Client: The target is the addiction module antidote protein from Sphingomonas: MAIPTTPFDAAKYLTDAESQLELLNEALDTKSAPVVVHAIRTIVRARGIAEPTTKLDIDPTALSEVVAEGPDPTIAATLAVLHGLGFELQARIKSKAT

My starting nanobody, numbered sequentially, is: QVQLVESGGGLVQAGGSLRLSCAASRRSSSIVIMAWFRQAPGKEREFVAKIYTRSGSTTYGDSVKGRFTISRDKGKNTVYLQMDSLKPEDTAVYYCAAIAFVEFGRRVSIDIYWGQGTQVTVSS

Folding the sequences together gives this model.
Amino acid sequence: MAIPTTPFDAAKYLTDAESQLELLNEALDTKSAPVVVHAIRTIVRARGIAEPTTKLDIDPTALSEVVAEGPDPTIAATLAVLHGLGFELQARIKSKAT
Amino acid sequence: QVQLVESGGGLVQAGGSLRLSCAASRRSSSIVIMAWFRQAPGKEREFVAKIYTRSGSTTYGDSVKGRFTISRDKGKNTVYLQMDSLKPEDTAVYYCAAIAFVEFGRRVSIDIYWGQGTQVTVSS
């Protein structure tokens, strides 16, 4: 018997803030700009699903730069989008854990 | 890519217990969330429980709070669903799900993966 599959759209399963934070932090741990940018794009899409009539309080130029296909966005645009999504970044000293 | 295999379903009397397992295998992927969903005949797929792999925090659907417990084997990508105080309305196919990053060169996707499901039947 074939088992039904559902469409791929992870964003619709990431509409809560805790899931978005976990996604962002996991992306940051990869130390890969493409992964981080893709996570931010997914979070923007997830916010649109959760609140389809609410405009994000994000500078449109920065948002356009982050969501565009092509080269990595600037740090300035990335920080502006993260701040508009309600995230803060902090640095910590790397752990030599284990 | 992530492959998910559920086990532990079966027939049980109301008030009884079952424990479901979901083993995940993965290549070039990083799992962020593991979850259980269920689908009863004629109904939409319903969220049951999830666990965040980074923090270990858990969240439950309202209909199962206090009766079901999701947990994870830290040495493996295996999650469990302990189902206690089972009711006939818990009868459904239970699906394991994982949300993961997949890297392929400079391409990244964030996808949800589903198991094939395991039947749980609770008789009155």
């Amino acid at each position: 018997m074939a088992i039904p599959t559902t469409p791929f759209d992870a964003a619709k399963y990431l509409t809560d803030a805790e899931s978005q934070l976990e996604l962002l932090n996991e992306a940051l741990d990869t130390k890969s700009a493409p992964v981080v940018v893709h996570a931010i794009r997914t979070i923007v899409r997830a916010r649109g699903i959760a609140e389809p009539t609410t405009k994000l309080d994000i500078d449109p130029t920065a948002l356009s730069e982050v969501v565009a296909e092509g080269p990595d966005p600037t740090i300035a645009a990335t920080l502006a989008v993260l701040h508009g999504l309600g995230f803060e970044l902090q640095a910590r000293i790397k752990s030599k854990a284990t | 890519q992530v492959q998910l295999v559920e086990s532990g379903g079966g027939l049980v009397q109301a008030g009884g217990s079952l424990r479901l397992s979901c083993a995940a295998s993965r290549r070039s992927s990083s799992i962020v969330i593991m979850a259980w969903f269920r689908q009863a005949p004629g109904k939409e797929r319903e969220f049951v429980a999830k666990i965040y792999t980074r923090s270990g925090s858990t969240t439950y659907g309202d209909s199962v709070k206090g009766r079901f417990t999701i947990s994870r084997d830290k040495g493996k990508n295996t999650v469990y669903l302990q189902m206690d105080s089972l009711k006939p309305e818990d009868t459904a196919v239970y699906y394991c799900a994982a949300i993961a990053f997949v890297e392929f060169g400079r391409r990244v996707s964030i996808d949800i993966y589903w198991g094939q499901g395991t039947q749980v039947t609770v008789s009155s």

Consultant: All structures and changes in binding here are predicted, not measured.

Client: Will the target be bound less tightly after swapping Ile110 to Val, Asp111 to Ala and Ile112 to Trp?

Consultant: Yes, far less tightly, by prediction. In CDR3, Ile110 reaches the target's Leu23, His38, Ala39 and Thr42, while the shorter Val keeps only His38, a plausible cause. Trp112 adds target Phe8, and position 111 still only grazes target Ala10.

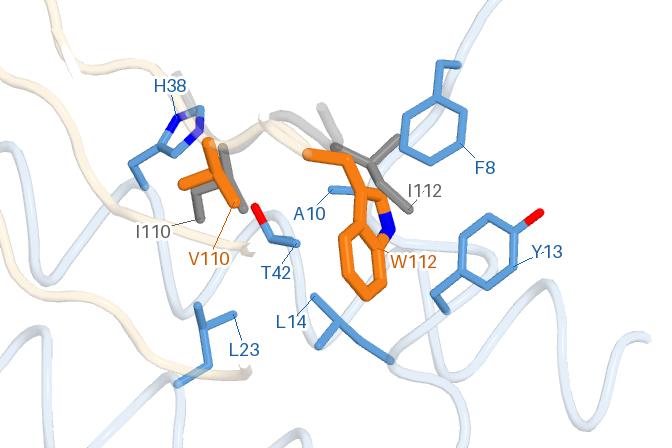
Ile110 to Val and Ile112 to Trp near target Phe8 and His38, with old side chains gray, new ones orange and target residues blue. Here and below, any dashes link polar atoms that lie close in one sampled model; the discussion ignores those that don't recur across predictions.

Client: Is binding diminished with Ile33 to Tyr, Val108 to Glu and Ile112 to Trp?

Consultant: Yes, predicted binding is greatly diminished. No reliable pose emerges, so the cause is uncertain. Val108 normally rests against target Pro34, Val35 and His38, a largely nonpolar patch that may reject a charge.

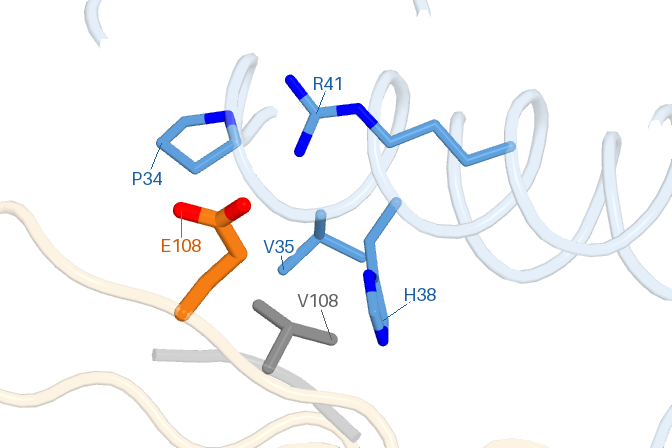
Val108 to Glu beside target Pro34, Val35 and His38.

Client: If I swap Phe101 to Leu and Ile110 to Asn, would binding suffer?

Consultant: Yes, it is expected to suffer. Leu101 keeps most of Phe's contacts but loses target Ala39. Asn110 hydrogen-bonds to target His38 and Thr42 but gives up Leu23 and Ala39, suggesting that polar bonds poorly replace hydrophobic contact here.

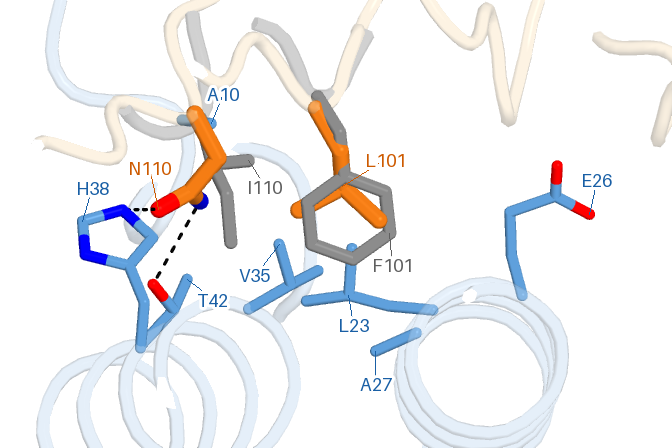
Phe101 to Leu and Ile110 to Asn near target Leu23, Val35 and His38.

Client: Will the grip loosen after Ser55 to Leu, Ile110 to Lys and Asp111 to Tyr?

Consultant: Yes, the predicted grip is far looser, with no trustworthy pose to explain it. Leu cannot make Ser55's side-chain hydrogen bond to target Glu22, and Lys would bring charge into Ile110's hydrophobic site.

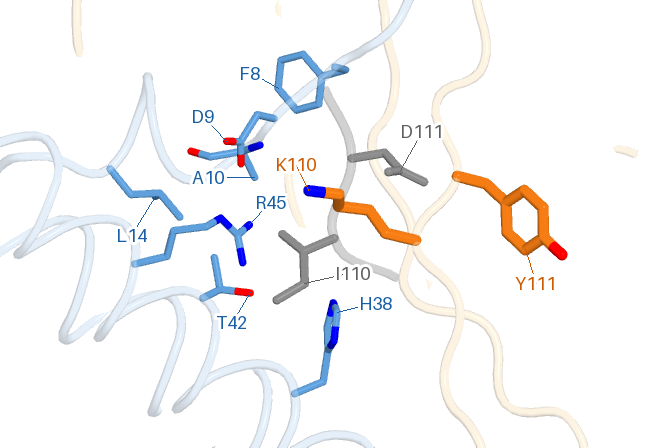
Ile110 to Lys and Asp111 to Tyr near target Ala10, His38 and Thr42.

Client: Is binding diminished in the candidate with Val32 to Ile and Ile99 to Arg?

Consultant: Yes, diminished in the model. Ile32 keeps Val's contacts. Arg99 trades nonpolar contact with target Tyr13 and Leu14 for a bond to Leu14's backbone and contact with Thr15. The pose shifts and hydrogen bonds to target Ser19 vanish, making Arg the likelier cause.

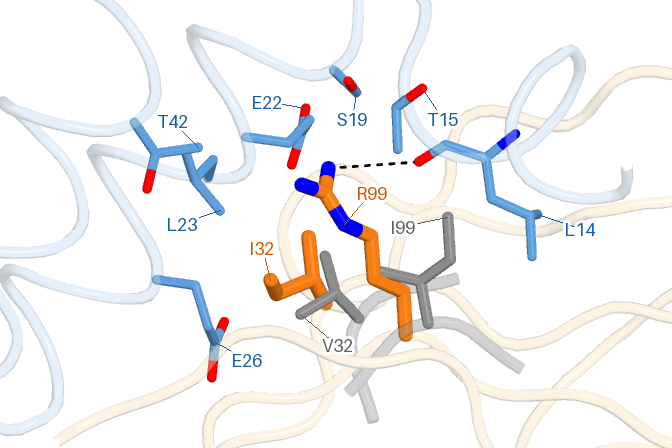
Val32 to Ile and Ile99 to Arg near target Leu14 and Leu23.

Client: Would binding suffer with Ser30 to Arg and Tyr113 to Met?

Consultant: No, predicted binding actually improves, and this becomes the working design. In CDR1, Arg30 turns Ser's hydrogen bond with target Glu26 into a salt bridge and reaches target Thr30. Position 113 has no lasting contact either way, so the charge pairing is the likelier contributor.

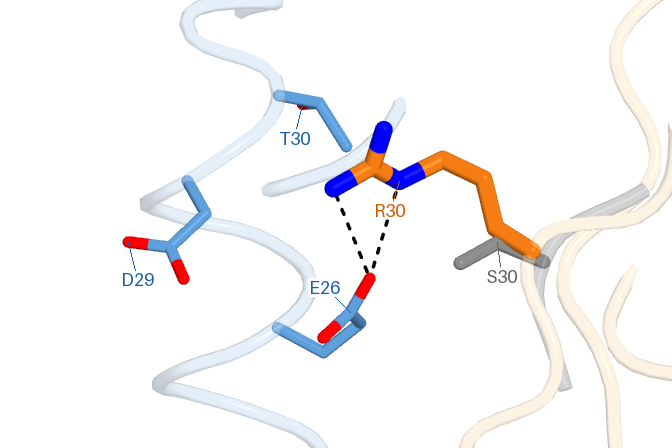
Ser30 to Arg beside target Glu26, Asp29 and Thr30.

Client: Will the target be held less tightly after Phe101 to Ile, Asp111 to Tyr and Met113 back to Tyr?

Consultant: No, more tightly, the model says, so all three join the working design. Ile101 keeps target Leu23, Glu26, Ala27 and Val35, losing only Ala39. Both tyrosines meet target Pro7, a natural partner for aromatic rings, and the CDR2 backbone gains bonds to target Glu22. No swap can be credited alone.

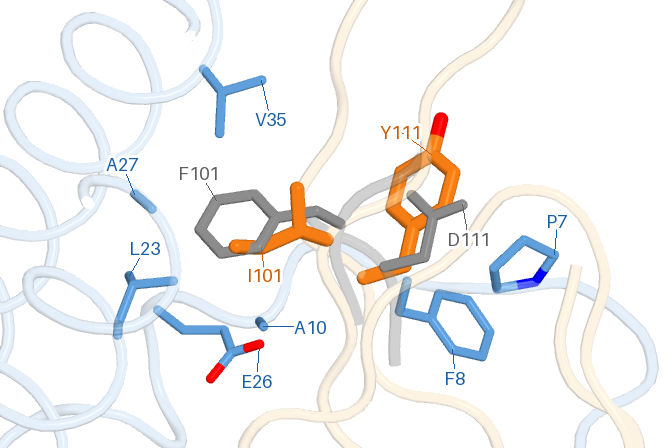
Phe101 to Ile and Asp111 to Tyr near target Pro7, Leu23 and Val35.

Client: Is binding diminished by Arg30 to Met, Ile33 to Phe and Tyr52 to Arg?

Consultant: Yes, computed binding is diminished. Phe33 adds target Leu14, and Arg52 replaces Tyr's hydrogen bond to target Asp16 with a salt bridge. But neutral Met30 forfeits the bridge to target Glu26, which may outweigh those gains.

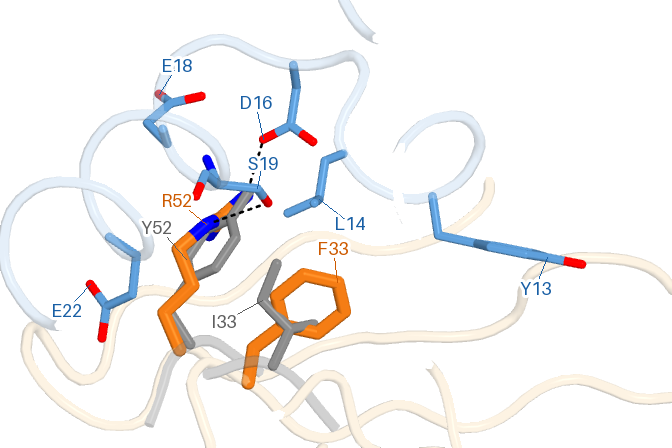
Tyr52 to Arg and Ile33 to Phe near target Leu14, Asp16 and Ser19.

Client: With Val108 to Ile and Ser109 to Thr, would binding suffer?

Consultant: No, it is predicted to hold about steady, and the working design stays. Ile108 covers the same target residues as Val, though without the backbone bond to His38. Position 109 only brushes that histidine, so the added bulk seems to find little use.

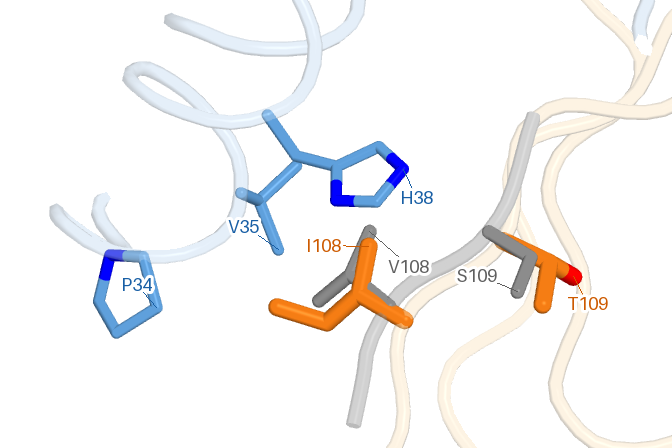
Val108 to Ile and Ser109 to Thr beside target Pro34, Val35 and His38.

Client: Will binding be looser after Val32 to Asn, Ile33 to Leu and Ile112 to Val?

Consultant: Yes, far looser in the prediction. Polar Asn32 loses target Glu22 and Glu26, Leu33 leaves Ser19, and Val112 loses Ala10. CDR2's backbone bonds to target Glu22 also go. Several snug fits seem to slacken together.

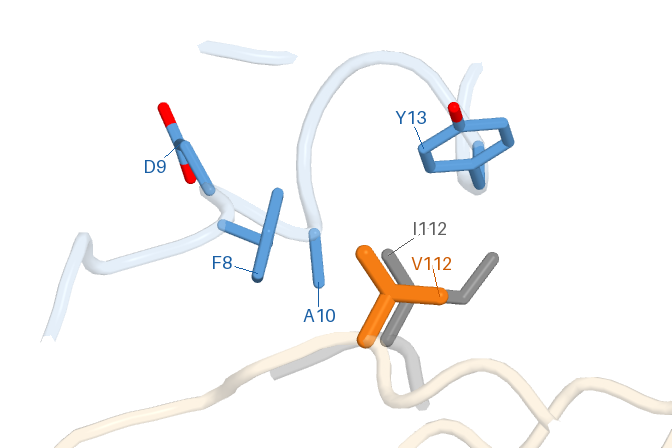
Ile112 to Val beside target Phe8, Ala10 and Tyr13.

Client: Is binding diminished with Tyr52 to Phe, Ile110 to Arg and Tyr113 to Trp?

Consultant: Yes, modelled binding drops sharply. Phe52 loses the hydrogen bonds to target Asp16 and Ser19, and Trp113 leaves target Pro7. Arg110 bonds to target His38 and Thr42 but abandons Leu23 and Ala39, much as Asn did. The pose moves and Arg30's salt bridge breaks, perhaps because Arg110 fits poorly.

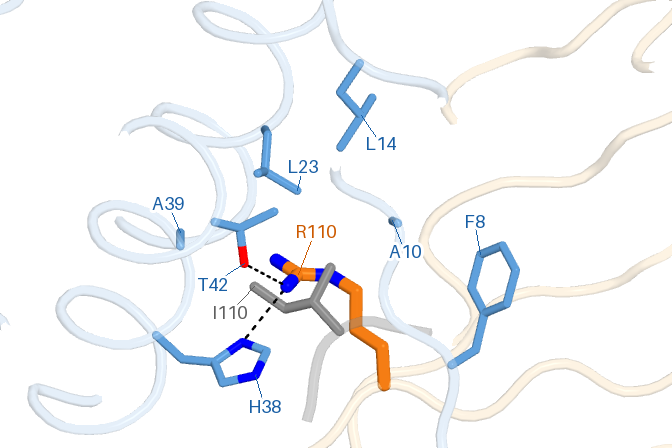
Ile110 to Arg among target Leu23, His38, Ala39 and Thr42.

Client: Would Val32 to Ile, Thr53 to Arg and Val108 to Asn hurt binding?

Consultant: No, it should hold roughly steady, by prediction, so none is kept. Ile32 loses target Glu22, Arg53 drops Thr's backbone bond to it, and Asn108 retains only target Val35. The binder's Arg54 gains a salt bridge to target Glu26, possibly compensating.

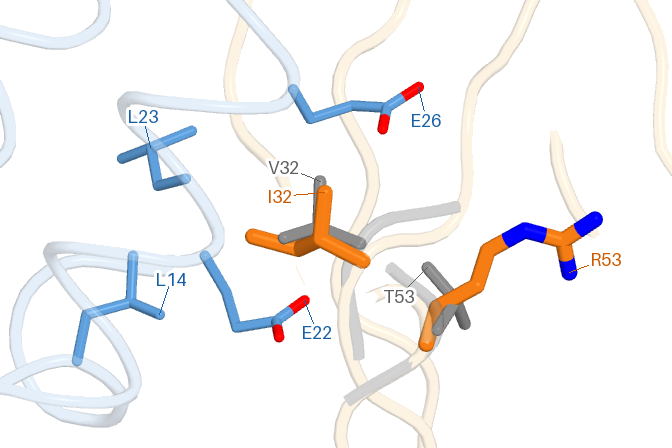
Val32 to Ile and Thr53 to Arg near target Glu22, Leu23 and Glu26.

Client: Will the target be bound less tightly after Tyr52 to Leu, Thr53 to Met and Glu103 to Gln?

Consultant: No, more tightly, as modelled, and this is the new working design. Leu52 lies against target Glu18, Ser19 and Glu22 without Tyr's hydrogen bonds, and Met53 keeps the backbone bond to Glu22. Gln103 adds a hydrogen bond to target Ser32, while Arg54 bridges to target Glu26. Shedding a negative charge near this acidic helix may help, though the swaps are not separated.

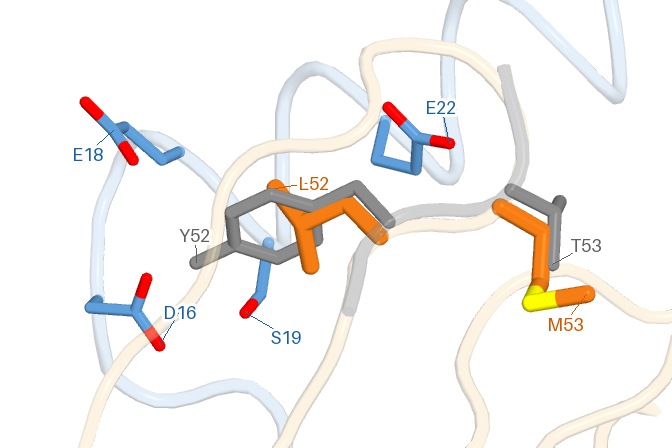
Tyr52 to Leu and Thr53 to Met beside target Glu18, Ser19 and Glu22.

Client: Is binding diminished in the Leu52 to Phe, Ser55 to Tyr candidate?

Consultant: Yes, the prediction is weaker. Phe52 keeps Leu's contacts, but Tyr55 loses Ser's hydrogen bonds to target Glu22, and the binder's Ser57 lets go of target Glu18. The ring at 55 may be too large to bond there.

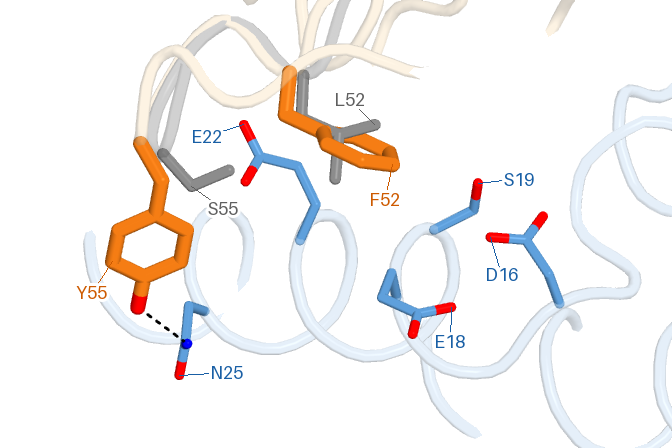
Leu52 to Phe and Ser55 to Tyr near target Glu18, Glu22 and Asn25.

Client: Would binding suffer with Ser55 to Gly, Gln103 to Asn and Arg106 to His?

Consultant: Yes, predicted binding suffers. Gly55 has no hydroxyl for target Glu22, and Asn103 appears too short to reach target Ser32 and Val35. His106 gives up only a glancing contact with target Pro34.

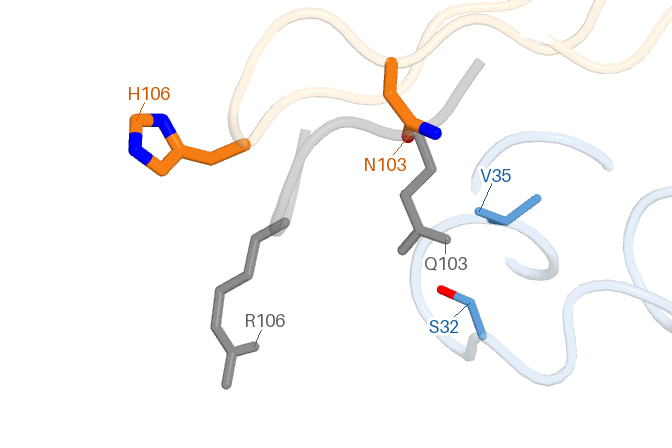
Gln103 to Asn and Arg106 to His near target Ser32 and Val35.

Client: Will the hold weaken after Val108 to Ile, Ile110 to Thr and Ile112 to Leu?

Consultant: Yes, the computed hold weakens. Ile108 was tolerated earlier, which points to the others. Thr110 bonds to target His38 but loses Ile's hydrophobic contacts, and Leu112 loses both its contact and its backbone bond with target Phe8.

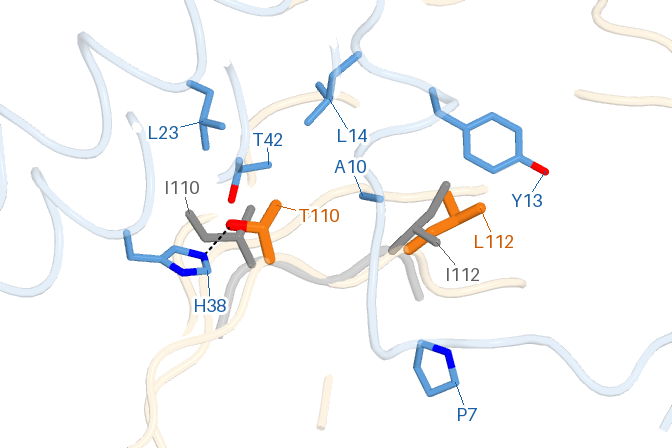
Ile110 to Thr and Ile112 to Leu near target Tyr13, Leu23 and His38.

Client: Is binding diminished by Leu52 to Trp and Arg54 to Glu?

Consultant: Yes, it is predicted to fall. Trp52 keeps Leu's contacts and adds a hydrogen bond to target Ser19. Glu54, however, loses Arg's salt bridges to target Glu26 and Asp29 and sits near Glu26, where repulsion is likely.

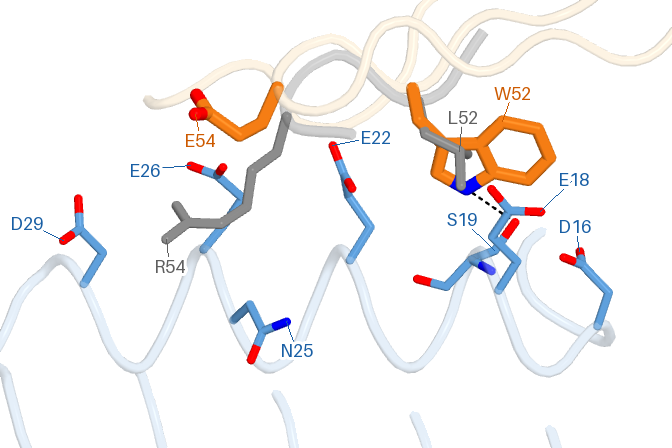
Arg54 to Glu and Leu52 to Trp near target Ser19, Glu26 and Asp29.

Client: Would binding suffer with Lys50 to Tyr and Ile99 to Arg?

Consultant: Yes, severely, in the model. Tyr50 reduces the salt bridge with target Asp16 to a hydrogen bond. Arg99 loses target Ala10 and Tyr13 and only skims Leu14, while the binder's Ile112 detaches from target Phe8 and Tyr13. Both swaps plausibly contribute.

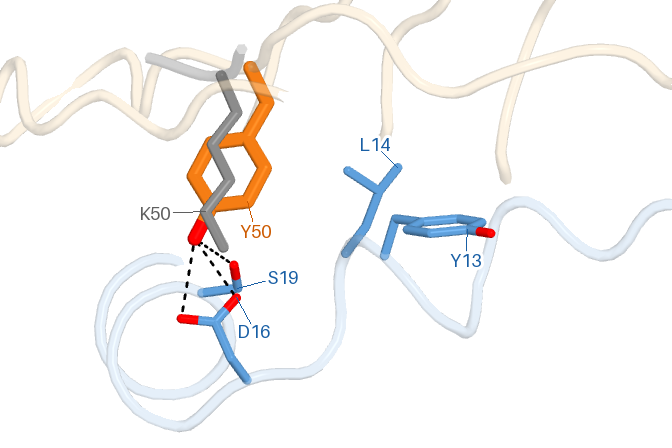
Lys50 to Tyr beside target Leu14, Asp16 and Ser19.

Client: Which design is best overall?

Consultant: The working design with Arg30, Leu52, Met53, Ile101, Gln103 and Tyr111. It has a confident modelled interface and is predicted to bind far better than the start: QVQLVESGGGLVQAGGSLRLSCAASRRSSRIVIMAWFRQAPGKEREFVAKILMRSGSTTYGDSVKGRFTISRDKGKNTVYLQMDSLKPEDTAVYYCAAIAIVQFGRRVSIYIYWGQGTQVTVSS

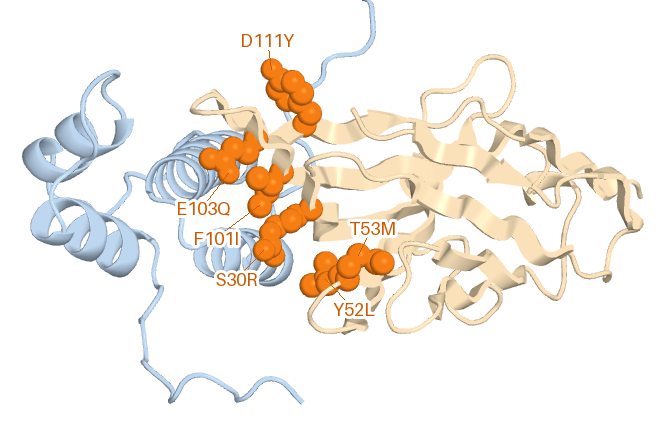
The final complex, target pale blue and binder pale orange, with side chains that differ from the start as orange spheres.

Client: What does this target want from a binder?

Consultant: The predictions favor positive charges facing its acidic residues: the binder's Arg30 and Arg54 at target Glu26 and Asp29, and Lys50 at target Asp16. They favor a small hydroxyl at binder position 55 for target Glu22, and Gln's reach at 103 for target Ser32.

They also favor branched hydrophobic side chains: the binder's Val32, Ile101 and Ile110 around target Leu23, and Ile99 and Ile112 against the loop carrying target Phe8 and Tyr13. Position 52 can do without hydrogen bonds, and 108 tolerates Ile or Asn.

Although the swaps came in groups, the predictions argue against shrinking Ile110 or making it polar, placing Arg at 99, an acid at 54 or bulk at 55, and replacing Ile112.